Substitutions in an antibody against mannose-6-phosphate isomerase

The target was mannose-6-phosphate isomerase from Bacteria candidate phyla.

Target sequence: MLEVWKDAPKTQHEERPWGIFTKFSTMHSGITLKEIVVKPMQRLSLQKHLRRDELWIFLSPDMIVDTIAPNGAKETRNPAPVTEGALPRIYIPRNWWHRLTNVGDKTGHLLEISFGEFDEDDIIRLEDDFGRVKTSDKTEK

Starting heavy and light variable domains, each numbered sequentially: VH: QVKLVESGGGVVQPGRSLRLSCEASGFTSNILFMHWVRQAPGKGLEWVAVIIYPGNRQYYADSVKGRFTISRDNSKNTVFMQMDSLRAEDTAVYYCHRPGFDVHPELQYWGQGTLVTVSS VL: DIQMTQSPSTLSASVGDRVTITCRASQFVSNDVAWYQQKPGKAPKLLIYKASELKSGVPSRFSGSGSETHFTLTISSLQPDDVATYYCQEIAINRLTFGQGTKVEIK

Predicted structure:
């Protein structure tokens, strides 16, 4: 008899200068589930991924999203619910620059669902408040 | 052409109130961050407050917390600052300012300022 | 909170001189740093954004450099029109932080 769950699934917890993320891996399905936790008044790097798309589901208010499409179009958005009662969400295709910013005075939480090849090293950073931009990545600007 | 225009400055007695307005025109999208910055006569620039689109999040300098309230009316592209319990040290030119913090860092703007004088 | 310490407070130089103004942050900051020129009775005017990017229409004698905690504004050949007060600005989510200003004068 397959036992579905006795305990919560094991998680990977990683610290970053802006906060914490927790991976609830389901890697064999081509879907990866993460919770991203962002400190008050911090932001992630302006980044892109070559081999995955991301759906961001917002679990707390006071967050904004910057995107730059491959054609150069730039947008800054406050996430809004798609339908009444739904959590706000934003879909980010691969090769789109994106950045999450917590503009509130409390910890921000979002659920990230990734589709495709998940690799934490599949990241190119254009801008970073914490000095993590590689020189080669700056020329993609 | 993008323009920020402040209004509402004047001469008032200590303890009184004033309401400043900053009207934005020529912007193609909502202004994510709008600030008030003041400059006392002969002094440097001092940050006062920020309001973040759509208007539910505001932050203040310690010197004005509890006395000043920043707000916005997005249908009119206008930011306000209600200044209560004014003190002589609040005497300054007040600028509204859109800094280059988002993915449009080149799009930064200052109004020409409105003078607030607090004296007996 | 981040403090921006600007030096010198006053600078006197001859036309044609190379002028350097520095701004030091009390902790690491991103390149969201701007430099402004302000003449009496006028609003500040943007010279440099993102620490090193020259605003369109600003003379090429102005340049910005630096990262992390140390930022500079350079005027390669001072001109009479450059007599003004200069400010650095660090831009954060919940505040702006200005340097105290540098008054530039011609000898």
């Amino acid at each position: 008899m397959l036992e579905v769950w006795k305990d919560a699934p094991k998680t990977q917890h990683e610290e970053r200068p802006w906060g914490i993320f927790t991976k609830f891996s389901t890697m064999h399905s081509g879907i990866t589930l993460k919770e991203i936790v962002v400190k008050p008044m911090q932001r992630l790097s302006l980044q892109k991924h070559l081999r995955r798309d991301e759906l961001w589901i917002f679990l707390s208010p006071d967050m904004i999203v910057d995107t730059i499409a491959p054609n150069g179009a730039k947008e800054t958005r406050n996430p809004a619910p798609v339908t009444e009662g739904a959590l706000p969400r934003i879909y980010i295709p691969r090769n789109w620059w994106h950045r999450l910013t917590n503009v509130g005075d409390k910890t921000g939480h979002l659920l990230e669902i990734s589709f495709g090849e998940f690799d934490e090293d599949d990241i190119i950073r254009l801008e970073d408040d914490f000095g993590r931009v590689k020189t080669s990545d700056k020329t993609e600007k | 052409q993008v323009k920020l225009v402040e209004s509402g400055g004047g001469v008032v007695q200590p303890g009184r109130s004033l309401r400043l307005s900053c009207e934005a025109s020529g912007f193609t999208s909502n202004i994510l961050f709008m600030h008030w910055v003041r400059q006392a006569p002969g002094k440097g620039l001092e940050w006062v407050a920020v309001i973040i689109y759509p208007g539910n999040r505001q932050y203040y300098a310690d010197s004005v917390k509890g006395r000043f309230t920043i707000s916005r009316d997005n249908s009119k592209n206008t930011v306000f600052m209600q200044m209560d319990s004014l003190r002589a040290e609040d005497t300054a030119v007040y600028y509204c300012h859109r800094p280059g913090f988002d993915v449009h860092p080149e799009l930064q703007y200052w109004g020409q300022g409105t003078l607030v004088t607090v004296s007996s | 909170d981040i403090q921006m310490t600007q030096s010198p407070s006053t600078l006197s130089a001859s036309v044609g001189d190379r002028v350097t103004i520095t701004c030091r942050a009390s902790q690491f900051v991103s390149n969201d740093v701007a430099w402004y020129q302000q003449k009496p009775g006028k609003a500040p005017k943007l010279l440099i954004y993102k620490a090193s990017e020259l605003k369109s229409g600003v003379p090429s004698r102005f340049s910005g450099s630096g990262s992390e905690t140390h930022f500079t504004l350079t005027i390669s050949s001072l001109q009479p029109d450059d007599v003004a007060t200069y400010y650095c600005q660090e831009i954060a989510i919940n505040r702006l932080t200005f340097g105290q200003g540098t008054k530039v004068e011609i000898k």

All structures and binding effects described here were computed rather than measured.

The first variant carried heavy F33V, and predicted affinity decreased sharply. In CDR-H1, F33 had rested against target I64, whereas the valine variant could not be placed reliably on the target. Valine is also hydrophobic, but may have been too short to fill the space left by the ring.

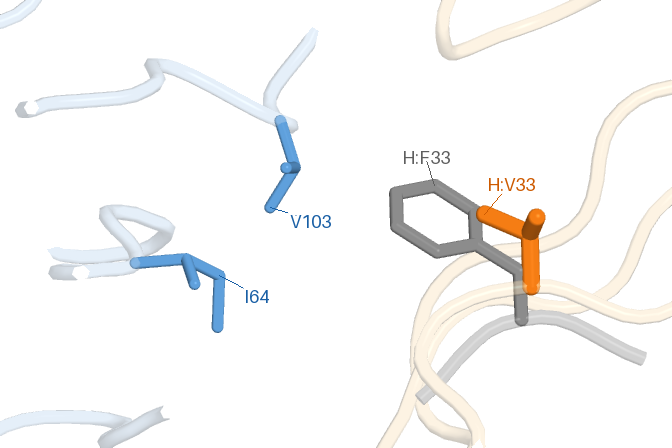
Heavy F33V near target I64 and V103, with the old side chain gray, the new one orange and target residues blue. Dashes in these pictures mark polar contacts in a single prediction; the discussion ignores those that don't recur across predictions.

Heavy R57G left predicted affinity about the same. This CDR-H2 arginine had formed salt bridges with target D62 and D105 and lain against G104, while glycine only grazed D62. Nearby contacts rearranged, with heavy Y59 moving from target M41 and V103 to D105, and light N94 gaining a hydrogen bond to the target V103 backbone. These changes may have compensated, or the salt bridges may have contributed little. The parent sequence was kept.

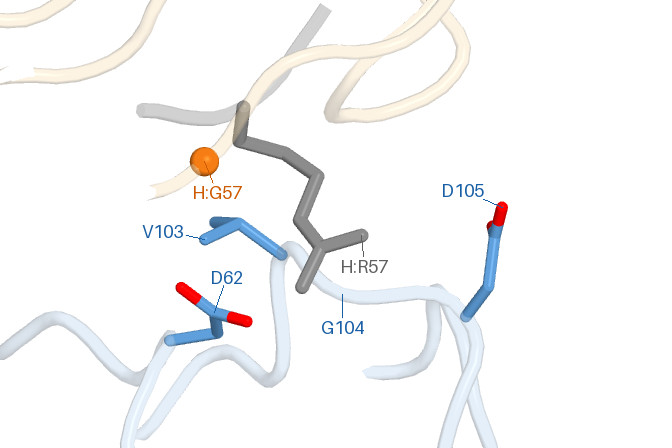
Heavy R57G with target D62, V103, G104 and D105.

A variant combining heavy L32I and R57A with light F28Y and I93Y was expected to be a much weaker binder. No dependable model of the complex emerged. In the parent sequence, heavy L32 had touched target I64 and T76, light F28 had covered D129 through G131, and light I93 had nestled among M41, Q42, T101 and V103. A bulky tyrosine might have crowded that last site, but no single substitution could be blamed.

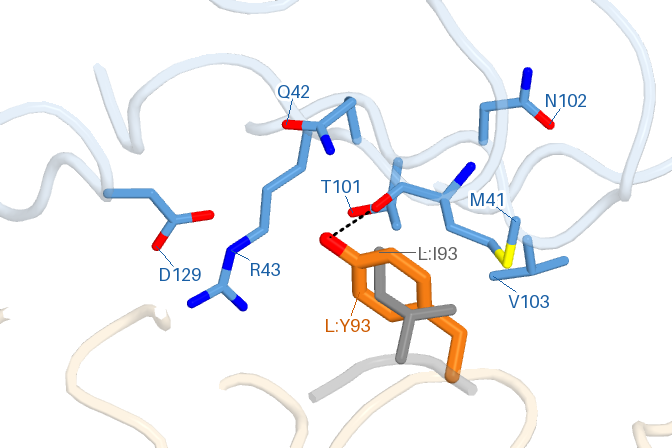
Light I93Y among target M41, Q42, R43, T101 and V103.

Predicted affinity decreased with heavy I52L and F101Y plus light D32E and I93L. Light E32 preserved the salt bridge to target R43, but heavy Y101 barely reached that arginine, and heavy L52 loosened its contact with target V103. Light L93 retained only V103 from the patch isoleucine had covered, and hydrogen bonds to target D62, V103 and D129 disappeared elsewhere. Chemically modest changes seemed, together, to have spoiled the fit.

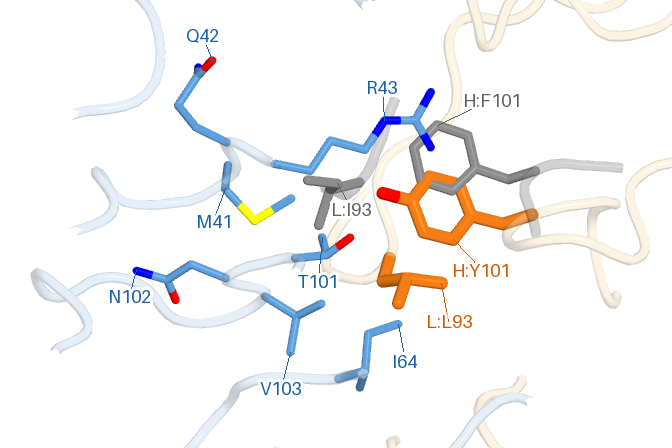
Light I93L and heavy F101Y with target M41, Q42, R43, I64, T101 and V103.

With heavy L32R, F33L, P54T and F101W together, the antibody was expected to be a weaker binder. R32 hydrogen-bonded to target N78 and the T76 backbone, T54 reached I64 and N78, and W101 lay against I64 and V103 instead of R43. However, heavy L33 made no lasting contact, and heavy Y53, N56 and Y59 lost their hydrogen bonds. The new interactions apparently did not repay those they displaced.

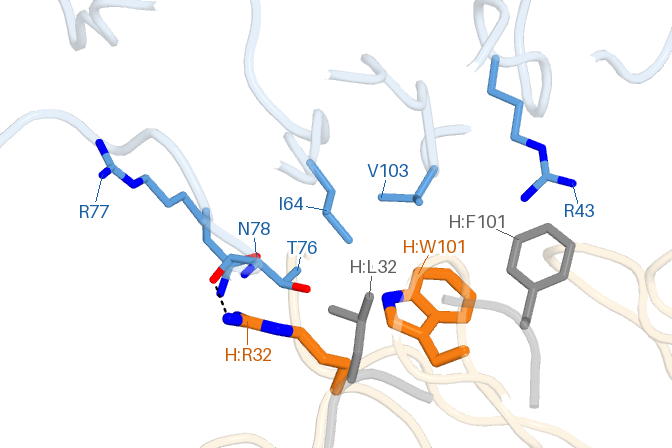
Heavy L32R and F101W with target R43, I64, T76, N78 and V103.

Light K50G decreased predicted affinity. The CDR-L2 lysine had formed a salt bridge with target E127, although it also sat near the positively charged R43. Glycine removed both interactions, and the result suggested that the attraction had been worth more than the repulsion cost.

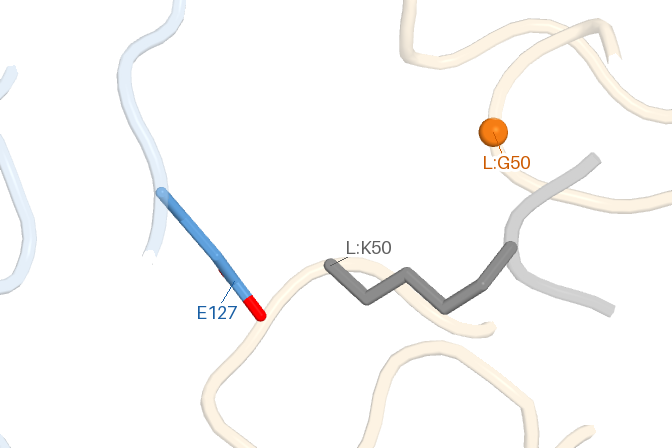
Light K50G beside target E127.

Predicted affinity was essentially unchanged by light S30N in CDR-L1. Like serine, asparagine touched target D129 and hydrogen-bonded to it, although light F28 slipped away from D129 and F130. Either small polar side chain seemed adequate, and the parent sequence kept its serine.

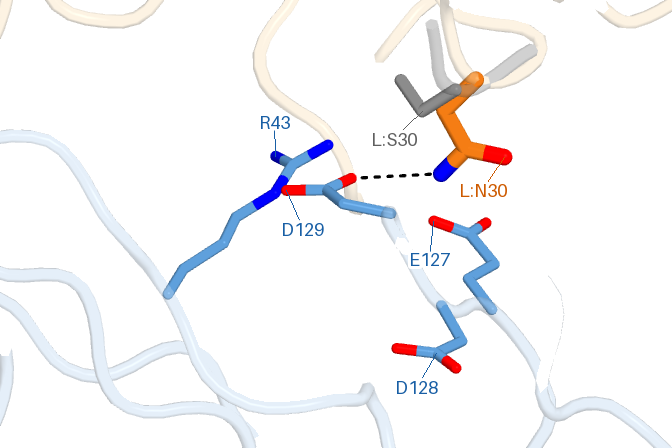
Light S30N near target R43, E127, D128 and D129.

Tested alone, heavy F101Y made little difference to predicted affinity and was not retained. Phenylalanine in CDR-H3 had leaned on target R43, while tyrosine only brushed it. This suggested that the earlier variant containing F101Y had suffered from its other substitutions, or from their combination.

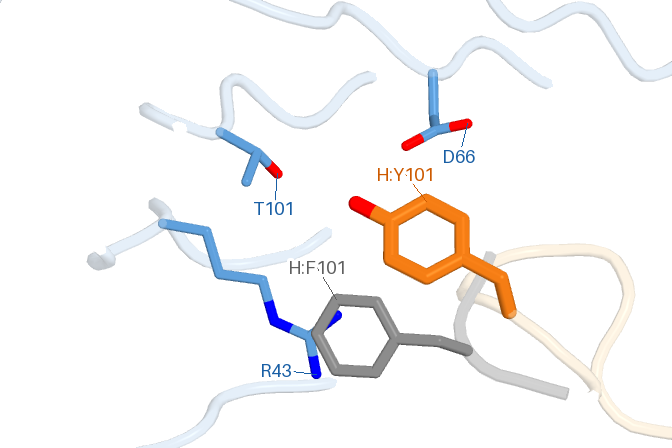
Heavy F101Y with target R43, D66 and T101.

The heavy Y59D variant was expected to be a weaker binder. Tyrosine had contacted target M41 and hydrogen-bonded to the V103 backbone, and the shorter aspartate did neither. Heavy R57 took over that backbone bond but gave up its salt bridges to target D62 and D105. Losing the ring and adding negative charge near an acidic target loop could both have mattered.

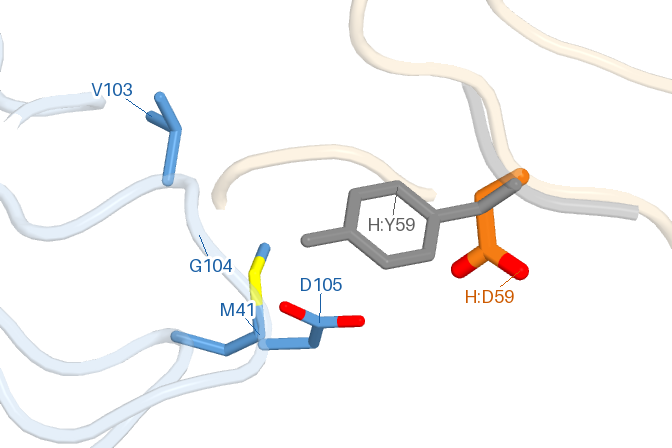
Heavy Y59D with target M41, V103, G104 and D105.

Heavy V103P brought a large decrease in predicted affinity. This CDR-H3 valine had sat among target L46, D66, I68 and K74, with a hydrogen bond from its backbone to K74. With proline, no convincing bound arrangement was found. Proline lacks a backbone NH and restricts loop shape, either of which could have disrupted this contact.

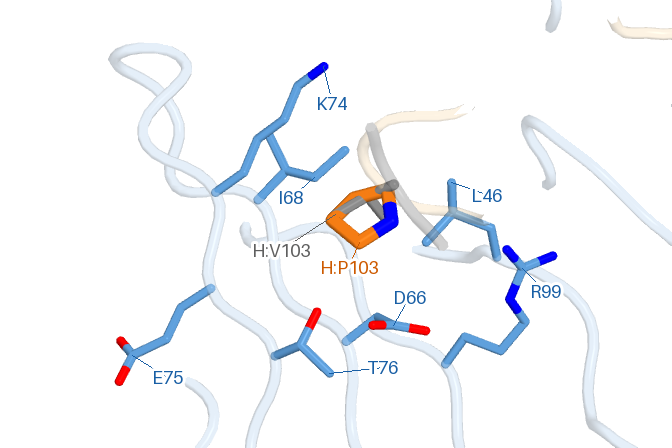
Heavy V103P among target L46, D66, I68 and K74.

Heavy V103I increased predicted affinity. Isoleucine kept the same target neighbors and the backbone hydrogen bond, and its extra carbon probably filled the space by L46 and I68 more fully. Heavy D102 also gained a salt bridge to target R43 and heavy H104 a hydrogen bond to T76, while light S30 lost its bond to D129 and light F28 its contact with F130. This variant became the parent sequence.

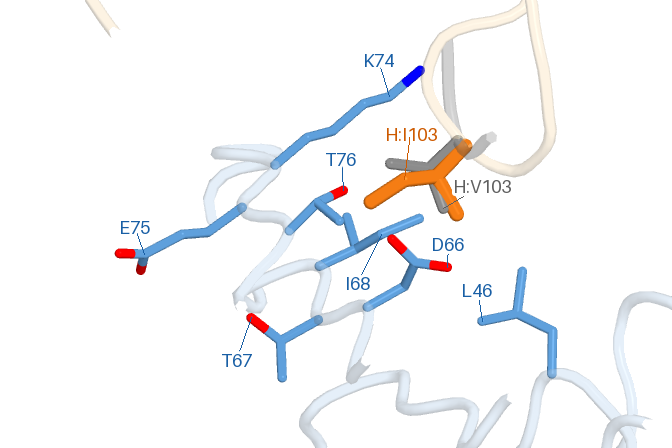
Heavy V103I among target L46, D66, I68, K74 and T76.

Heavy D102K was expected to make a far weaker binder. The CDR-H3 aspartate had paired with target R43 and R99, despite lying near the acidic D66 and E127. The lysine variant gave no trustworthy complex, plausibly because it pushed a longer, positive side chain toward those arginines.

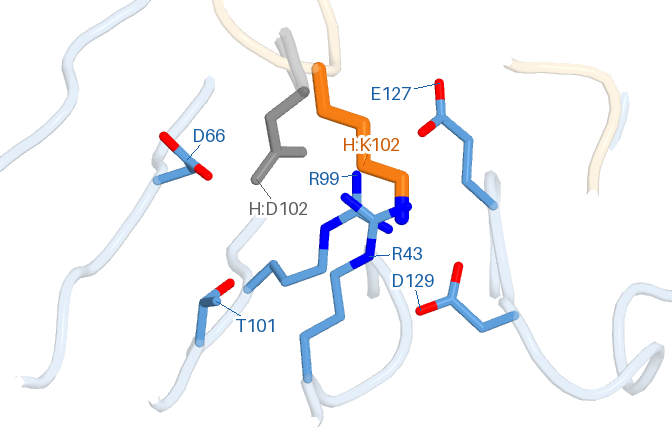
Heavy D102K laid onto the parent sequence's pose, with target R43, D66, R99, T101, E127 and D129.

After heavy Y53L, predicted affinity stayed roughly level. The backbone hydrogen bond from this CDR-H2 position to target N78 was lost, but neighboring heavy P54 settled against target I64, N78 and V103. The exchange appeared even, and the parent sequence stood.

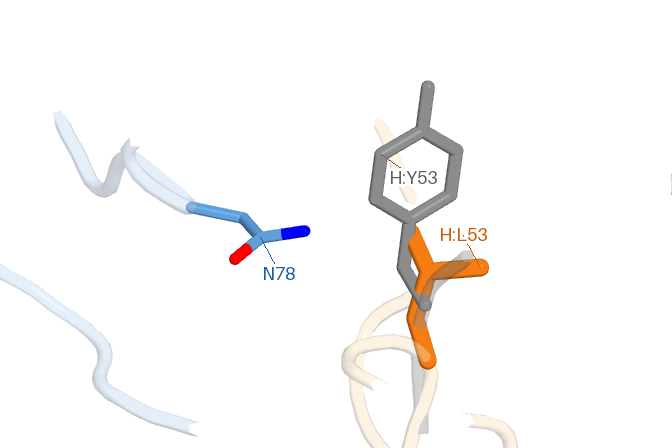
Heavy Y53L beside target N78.

Combining heavy I31D, F33M and D102N with light A51V increased predicted affinity. Heavy N102 replaced the aspartate's salt bridges with hydrogen bonds to target R43, D66 and T101. Being neutral, it could plausibly sit among these mixed charges without repelling D66 or E127. Heavy M33 pressed against target V103, which phenylalanine had only skimmed in the parent sequence, while heavy H104 lost its bond to T76. Heavy 31 and light 51 had no persistent target contact before or after. The four substitutions were carried forward together, and the gain could not be assigned to any one.

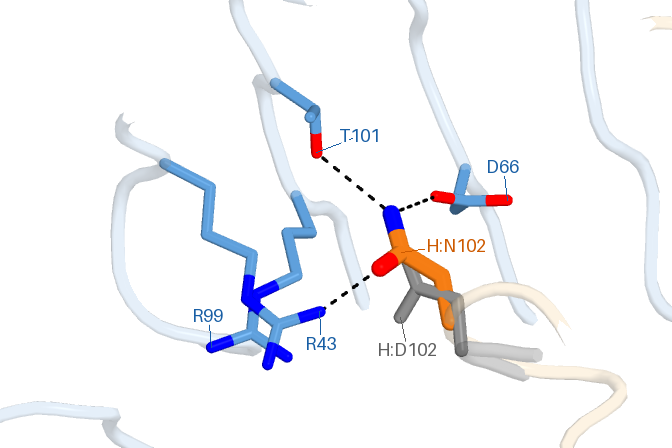
Heavy D102N with target R43, D66, R99 and T101.

That variant, which also inherited heavy V103I, was the best overall. It was expected to be a much stronger binder than the starting antibody, although confidence in its modelled interface was moderate.

Final sequences: VH: QVKLVESGGGVVQPGRSLRLSCEASGFTSNDLMMHWVRQAPGKGLEWVAVIIYPGNRQYYADSVKGRFTISRDNSKNTVFMQMDSLRAEDTAVYYCHRPGFNIHPELQYWGQGTLVTVSS VL: DIQMTQSPSTLSASVGDRVTITCRASQFVSNDVAWYQQKPGKAPKLLIYKVSELKSGVPSRFSGSGSETHFTLTISSLQPDDVATYYCQEIAINRLTFGQGTKVEIK

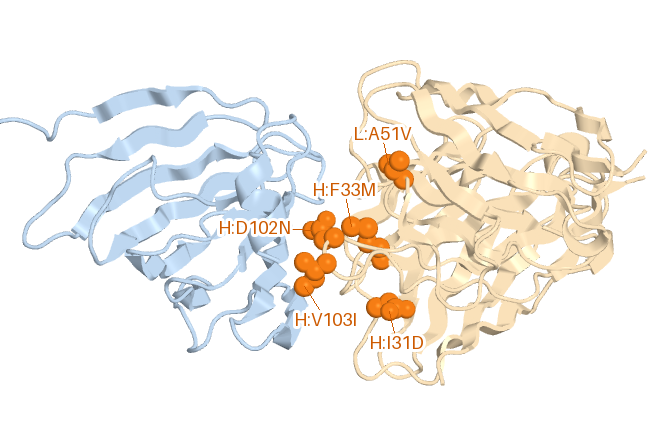
The final complex, with the target pale blue, the antibody pale orange and side chains that differ from the start as orange spheres.

For this target, the predictions favored an interface centered on CDR-H3. Heavy 103 called for a branched hydrophobic side chain against target L46 and I68, preferably isoleucine, with its backbone free to bond to K74. Heavy 102 suited a compact polar residue among target R43, D66, R99 and T101, with asparagine in the best design. Heavy 101 accepted phenylalanine or tyrosine.

Around that center, the predictions favored a long hydrophobic residue, methionine or phenylalanine, at heavy 33 near target I64 and V103, tyrosine at heavy 59, and lysine at light 50 facing E127. Light D32 remained paired with target R43, and light I93 covered the patch around M41 and V103, though neither was varied alone. Heavy 53 and 57 and light 30 tolerated their single substitutions. The choices to avoid, as modelled, were proline at heavy 103, lysine at heavy 102, valine at heavy 33, aspartate at heavy 59 and glycine at light 50.